Side-chain swaps in a nanobody against an archaeal nuclease domain

The target is the Phage-Barnase-EndoU-ColicinE5/D-RelE like nuclease 2 domain-containing protein from a Candidatus Aenigmatarchaeota archaeon.

Target sequence: MHLFKDKFGRNIRLTEERLQHIITDHPELLKPTGKIEETLMFPSIVIKSEDDPYVWLYYRPYKVFTRQKSFLLVIVKISNGEGFAITAFFVKNLQKGEVVWKA

Starting nanobody, numbered sequentially along the chain: QVQLQESGGGLVQAGGSLRLSCAASGSISSTAVVTWYRQAPGKQREWVATMSPTGITNYASSVEGRFTLSRDNAKNTVYLQMNSLKPEDTAVYYCNLLDGESDYWGQGTQVTVSS

All structures and binding outcomes here are computed predictions, with no measured affinities behind them.

The first trial combines I56L, L98N and D103G. The binder's Ile56, in CDR2, lies against the target's Leu57, Leu73, Ile75, Phe89 and Gln95. In CDR3, Leu98 touches the target's Glu17, Arg18 and His21, and Asp103 hydrogen-bonds to that same histidine. Together the swaps are expected to hurt binding badly. The variant has no reliable placement on the target, so its contacts cannot be read and the blame cannot be divided. The starting design remains the parent, the best design so far, on which the next swaps are made.

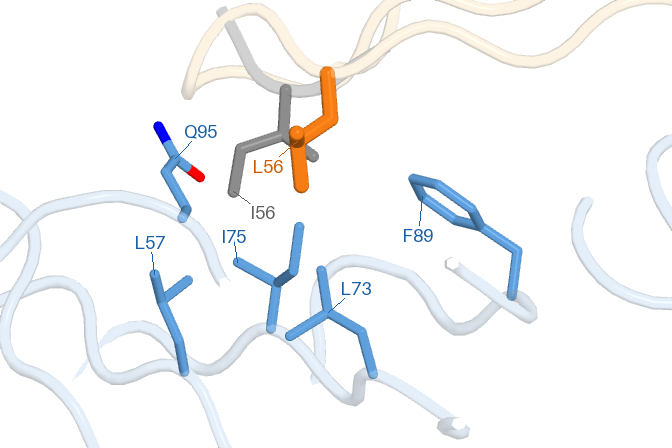
I56L near the target's Leu57, Leu73, Ile75 and Phe89, with the old side chain gray, the new one orange and target residues blue. Throughout, dashed lines are the polar contacts of just the one model drawn; only those that persist from model to model count as bonds in the text.

Trial 2 is T31Q. The binder's Thr31, in CDR1, hydrogen-bonds to the target's Arg18 through both backbone and side chain, and nestles against Lys77, Phe84 and Ile86. Glutamine is expected to hurt a great deal and is dropped. No dependable complex emerges, but a long, flexible polar chain is plausibly a poor substitute for a compact, branched one beside phenylalanine and isoleucine.

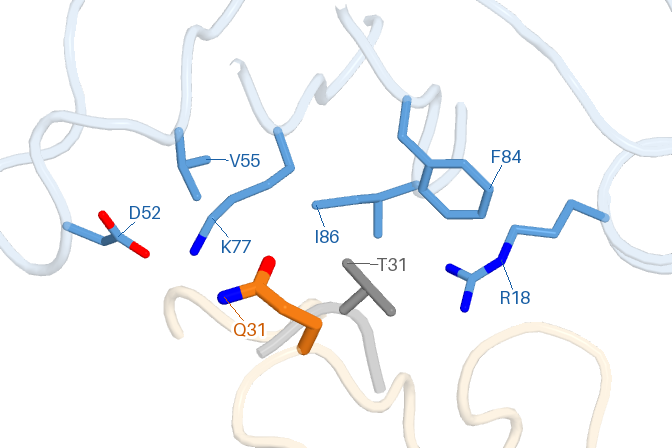
T31Q laid onto the parent's pose, with the target's Arg18, Lys77, Phe84 and Ile86.

Trial 3 takes D103G alone, removing the binder side chain that rests against and hydrogen-bonds to the target's His21. This is expected to hurt severely, so Asp103 stays. The binding geometry becomes uncertain, perhaps because glycine both gives up the bond and loosens the base of CDR3. This swap could account for the first trial by itself, which leaves the other two swaps there unjudged.

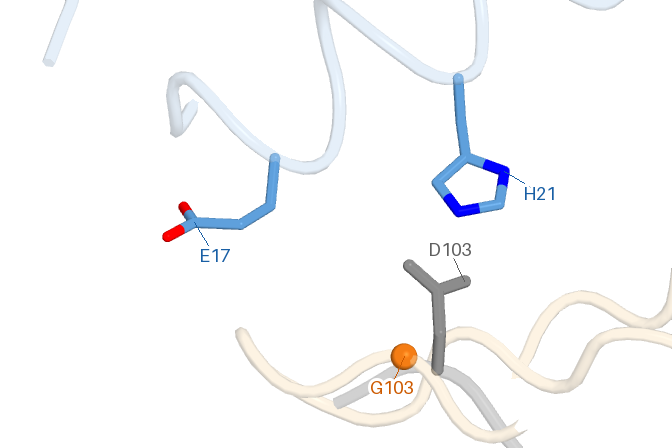
D103G beside the target's Glu17 and His21.

In trial 4 the swaps are T31G, E101W and D103S. The binder's Thr31 and Asp103 have the contacts just described, while Glu101 touches the target's Thr15. The set is expected to hurt heavily and is discarded. With no trustworthy arrangement to inspect, the lost packing at 31, the shortened side chain at 103 and the bulky tryptophan all remain suspects.

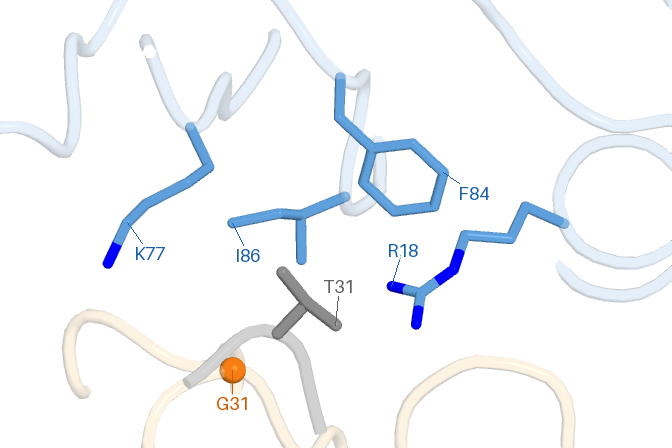
T31G laid onto the parent's pose, near the target's Arg18, Lys77, Phe84 and Ile86.

Trial 5 brings together T31I, T50I and I56P. The binder's Thr31 sits by the target's Arg18, Lys77, Phe84 and Ile86, its Thr50 in CDR2 only grazes Asp25, His26 and Phe89, and its Ile56 covers the patch around Leu73. The combination is expected to help, and it becomes the parent. Ile31 gives up the side-chain hydrogen bond but keeps the backbone bond to Arg18 and the same packing partners. Ile50 now reaches Phe89, while Pro56 retains Leu73, Ile75 and Gln95 but loses Leu57 and Phe89. Elsewhere, the binder's Thr54 meets the target's Ser49, and its Asn58 loses a hydrogen bond to His26. More hydrocarbon against the two phenylalanines is a reasonable explanation, though no single swap can take the credit.

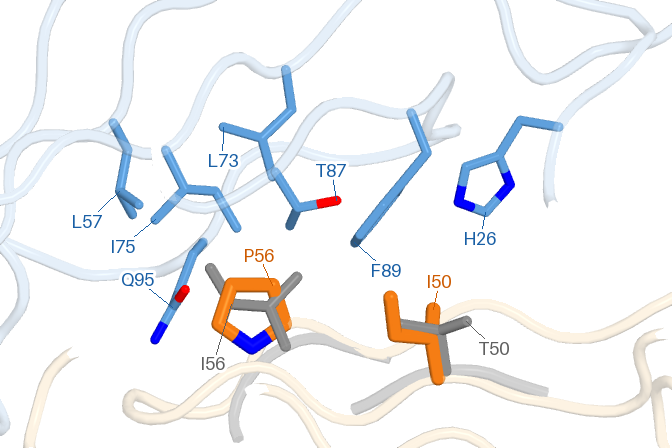
I56P and T50I among the target's His26, Leu57, Leu73, Ile75 and Phe89.

Trial 6 tries T35R, S52A and P56I. The binder's Thr35 is at the edge of contact with the target's Asp25, its Ser52 brushes Ile75, and its Pro56 touches Leu73, Ile75 and Gln95. These swaps are expected to help, and all three are carried forward. Arg35 makes a salt bridge with Asp25 and a hydrogen bond to His21. Ala52 stays marginal, and the restored Ile56 recovers Leu57 and Phe89 while slipping off Ile75. The binder's Val33 and Tyr37 lose their packing against Thr87 and Asp25, respectively. The gain could come from the new polar bonds, the fuller hydrophobic coverage or the less polar residue at 52.

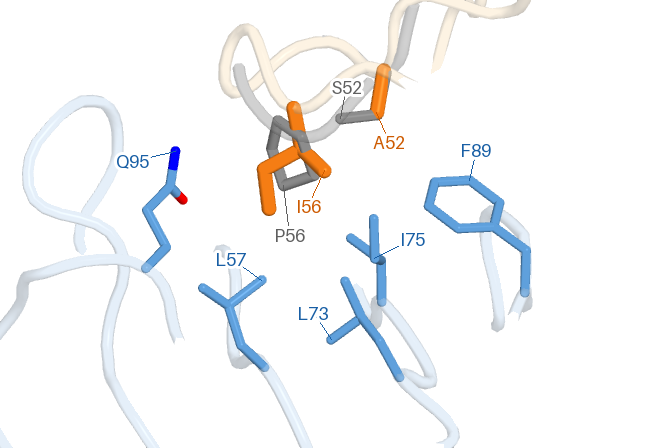
P56I and S52A with the target's Leu57, Leu73, Ile75, Phe89 and Gln95.

Trial 7 is I56K, at the binder position now lying against the target's Leu57, Leu73, Phe89 and Gln95. Lysine is expected to hurt sharply, and the parent is unchanged. The complex cannot be modelled with confidence. Since isoleucine and proline both serve here, the likely trouble is a charged group on a largely hydrophobic surface, with little to compensate for the water it would shed.

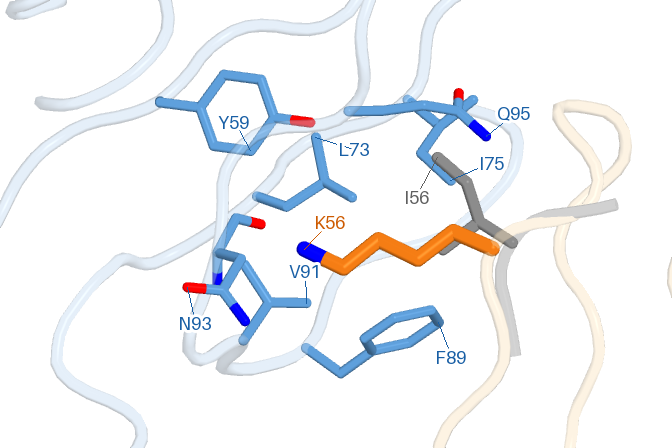
I56K laid onto the parent's pose, near the target's Leu73, Ile75, Phe89 and Gln95.

Trial 8 makes G100S in CDR3, where the binder's glycine forms a backbone hydrogen bond to the target's Arg18. Serine is expected to help and joins the parent. In this model it only skims Glu17 and Arg18, so the contacts do not explain the gain. Replacing glycine may make the loop less floppy, but that is conjecture.

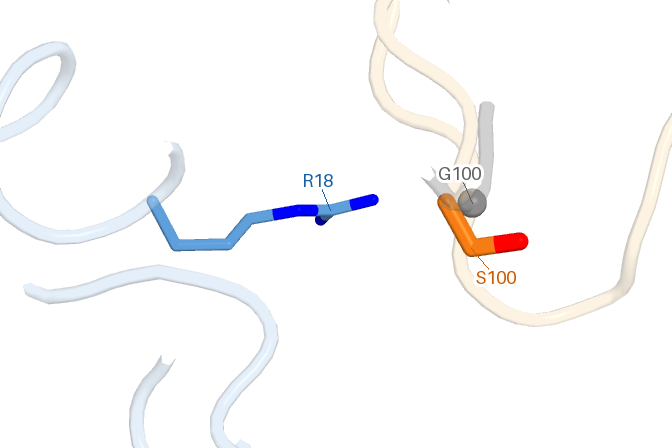
G100S next to the target's Arg18.

Trial 9 groups I31S, I56L and L98I. The binder's Ile31 holds the site formed by the target's Arg18, Lys77, Phe84 and Ile86, its Ile56 covers the Leu73 patch, and its Leu98 leans on Arg18 and His21. The trio is expected to hurt greatly and is not kept. No convincing bound arrangement results. Two swaps only move a branch point, while the serine removes hydrophobic bulk, but this trial cannot separate their effects.

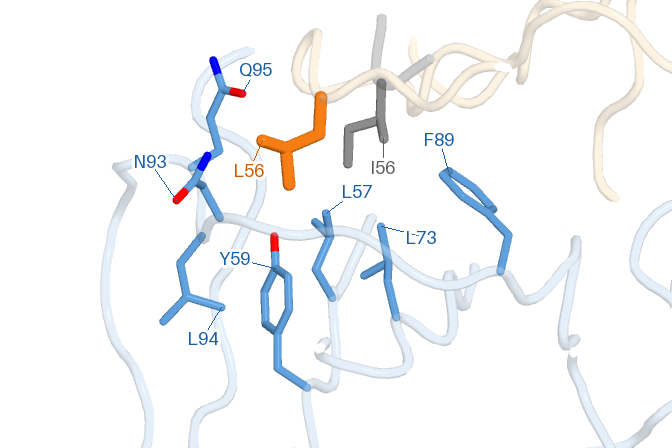
I56L with the target's Leu57, Leu73, Phe89 and Gln95.

For trial 10 the swaps are R35I, I56L and L98H. The binder's Arg35 bonds to the target's His21 and Asp25, its Ile56 lies on the Leu73 patch, and its Leu98 touches Arg18 and His21. This set is expected to hurt considerably, so the parent stands. The placement is again unreliable. Isoleucine cannot make arginine's polar bonds, and histidine changes both shape and polarity at 98, but the cause is unresolved.

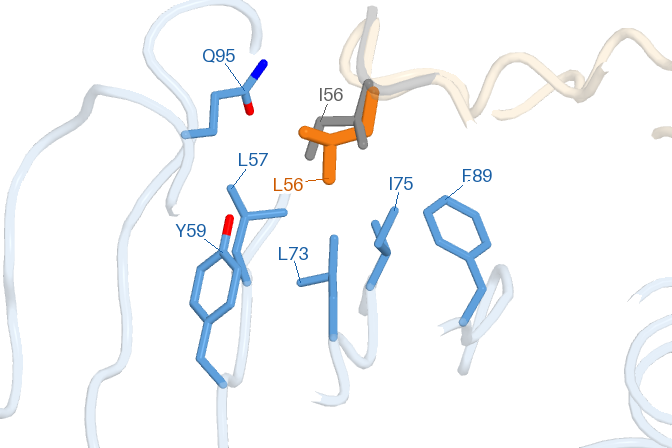
I56L laid onto the parent's pose, among the target's Leu57, Leu73, Ile75 and Phe89.

Trial 11 isolates I31S, replacing the binder residue that packs against the target's Lys77, Phe84 and Ile86 and bonds to Arg18 through its backbone. Alone, it is expected to hurt badly, and Ile31 stays. Serine still touches Lys77 and Ile86 but loses Phe84 and the Arg18 bond. The binder's Asn58 regains contact and a hydrogen bond with the target's His26, evidently too little to compensate. With threonine and isoleucine accepted here and serine and glutamine disfavored, the site seems to want a beta-branched side chain, one that forks right next to the backbone.

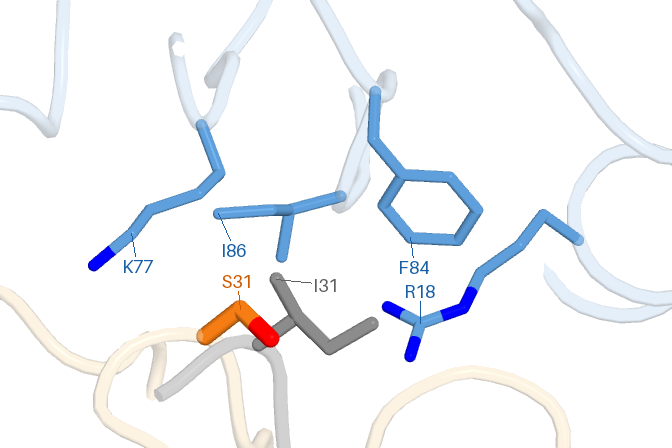
I31S with the target's Arg18, Lys77, Phe84 and Ile86.

Trial 12 is R35T, which returns the binder's arginine, bonded to the target's His21 and Asp25, to the original threonine. The reversal is expected to help, giving a new parent. Thr35 hardly reaches Asp25, but the binder's Tyr37 settles back against that aspartate, Ile56 regains the target's Ile75, and Asn58 hydrogen-bonds to the backbone of the target's Phe90. The smaller residue may let the whole face seat better, outweighing a salt bridge. It also suggests that the gain in trial 6 came from the other swaps.

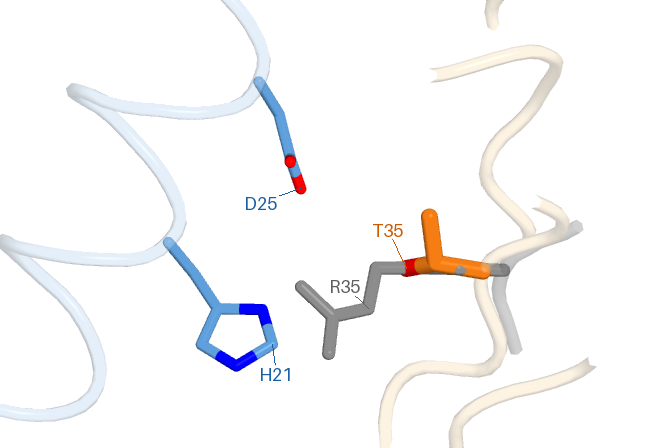
R35T near the target's His21 and Asp25.

Trial 13 tests T54A. The binder's Thr54 hydrogen-bonds to the target's Ser49 and touches Asp51, Asp52 and Val55. The swap is expected to make little difference, and the parent keeps threonine. Alanine retains only Val55, so the polar loop contacts seem to add little, possibly because water serves those groups about as well.

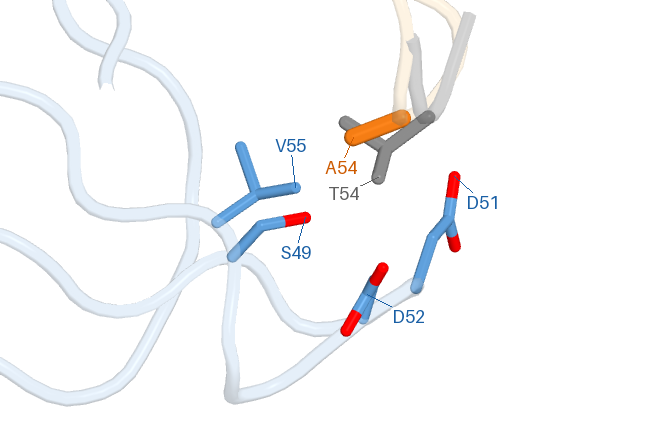
T54A beside the target's Ser49, Asp51, Asp52 and Val55.

Trial 14 combines N58D, L98I and D99E. The binder's Asn58 lies against the target's Phe89 and hydrogen-bonds to Lys69 and the Phe90 backbone. Its Leu98 touches Arg18 and His21, and its Asp99 is only just within reach of Arg18. The package is expected to hurt substantially and is set aside. No credible complex is obtained. Aspartate lacks asparagine's hydrogen-bond donor and puts a charge next to Phe89, but the CDR3 swaps could equally be responsible.

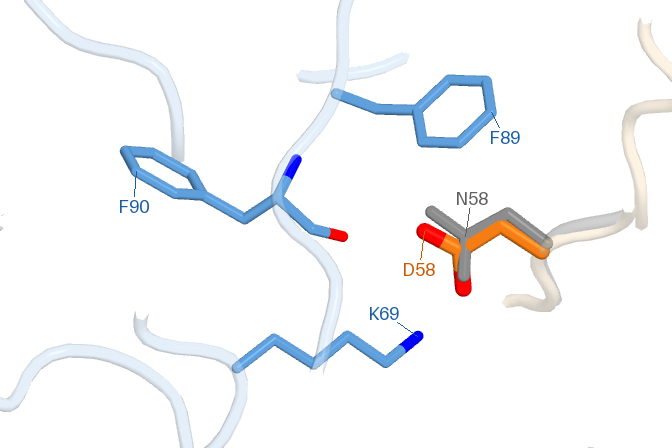
N58D laid onto the parent's pose, with the target's Lys69, Phe89 and Phe90.

Trial 15 consists of P53E, Y59K and L98I. The binder's Pro53 rests on the target's Ile86, the backbone of its Tyr59 bonds to Lys69, and its Leu98 meets Arg18 and His21. These are expected to hurt severely, and none is retained. The docking is too uncertain to interpret, though a glutamate facing isoleucine and a lysine near another lysine are both plausible liabilities. L98I recurs in poorly rated sets, but always in company, so its own effect is unknown.

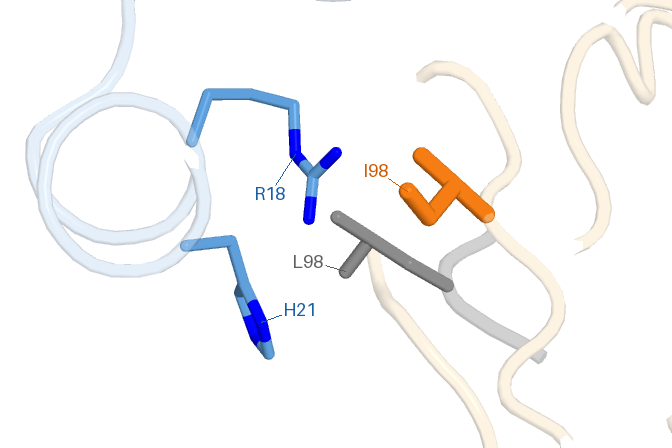
L98I near the target's Arg18 and His21.

Trial 16 is N96K, at the start of CDR3, where the binder's asparagine makes only glancing contact with the target's His21. Lysine is expected to hurt a lot, leaving the parent in place. It does hydrogen-bond to His21, and the binder gains other contacts: Asp103 forms a salt bridge with the target's Arg18, Val33 touches Ile86, and the Thr54 backbone bonds to Asp51. However, the binder's Ile31 loses Phe84 and its Arg18 bond, and Pro53 leaves Ile86. The long side chain probably shifts the nanobody, trading well-fitted contacts for less useful ones.

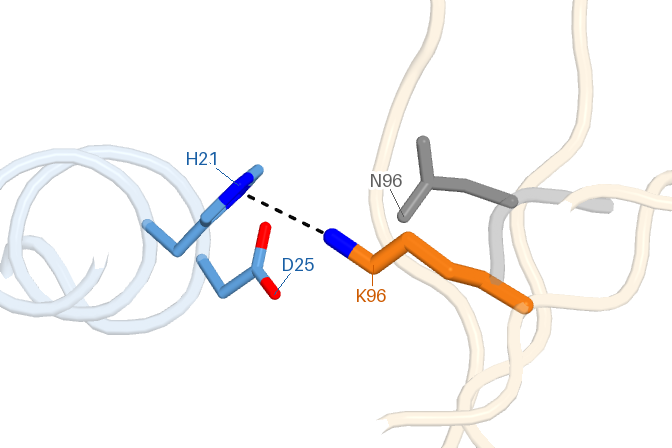
N96K with the target's His21 and Asp25.

The best design is the one from trial 12, which differs from the start by T31I, T50I, S52A and G100S. It is predicted to bind far better than the starting nanobody, with a confidently modelled interface in which the backbone of the binder's Ser100 hydrogen-bonds to the target's Arg18.

Final sequence: QVQLQESGGGLVQAGGSLRLSCAASGSISSIAVVTWYRQAPGKQREWVAIMAPTGITNYASSVEGRFTLSRDNAKNTVYLQMNSLKPEDTAVYYCNLLDSESDYWGQGTQVTVSS

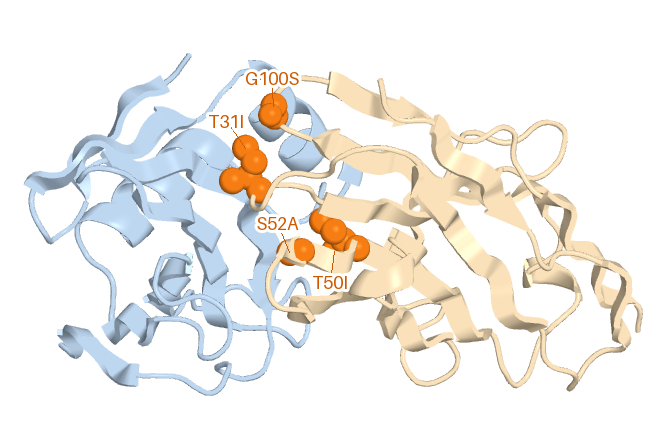
The whole final complex, with the target pale blue, the binder pale orange and side chains that differ from the start as orange spheres.

For this target, the predictions favor hydrophobic coverage of two sites on its strands. Binder position 31 wants a beta-branched residue, isoleucine in the best design, against the target's Lys77, Phe84 and Ile86, with its backbone bonded to Arg18. Position 56 wants a nonpolar residue over Leu57, Leu73, Ile75 and Phe89, with the binder's Ile50 adding contact to Phe89. Facing the target's helix, the binder's Asp103 is worth keeping for its bond to His21, and serine is preferred to glycine at 100. The binder's Leu98 and Asn58 are sensible to retain, although neither is tested alone, while position 54 tolerates alanine.

The predictions disfavor serine or glutamine at 31, lysine at 56 and glycine at 103. They also argue against long, positively charged side chains at 35 and 96, which gain polar bonds near the target's His21 and Asp25 but appear to disturb the packing elsewhere.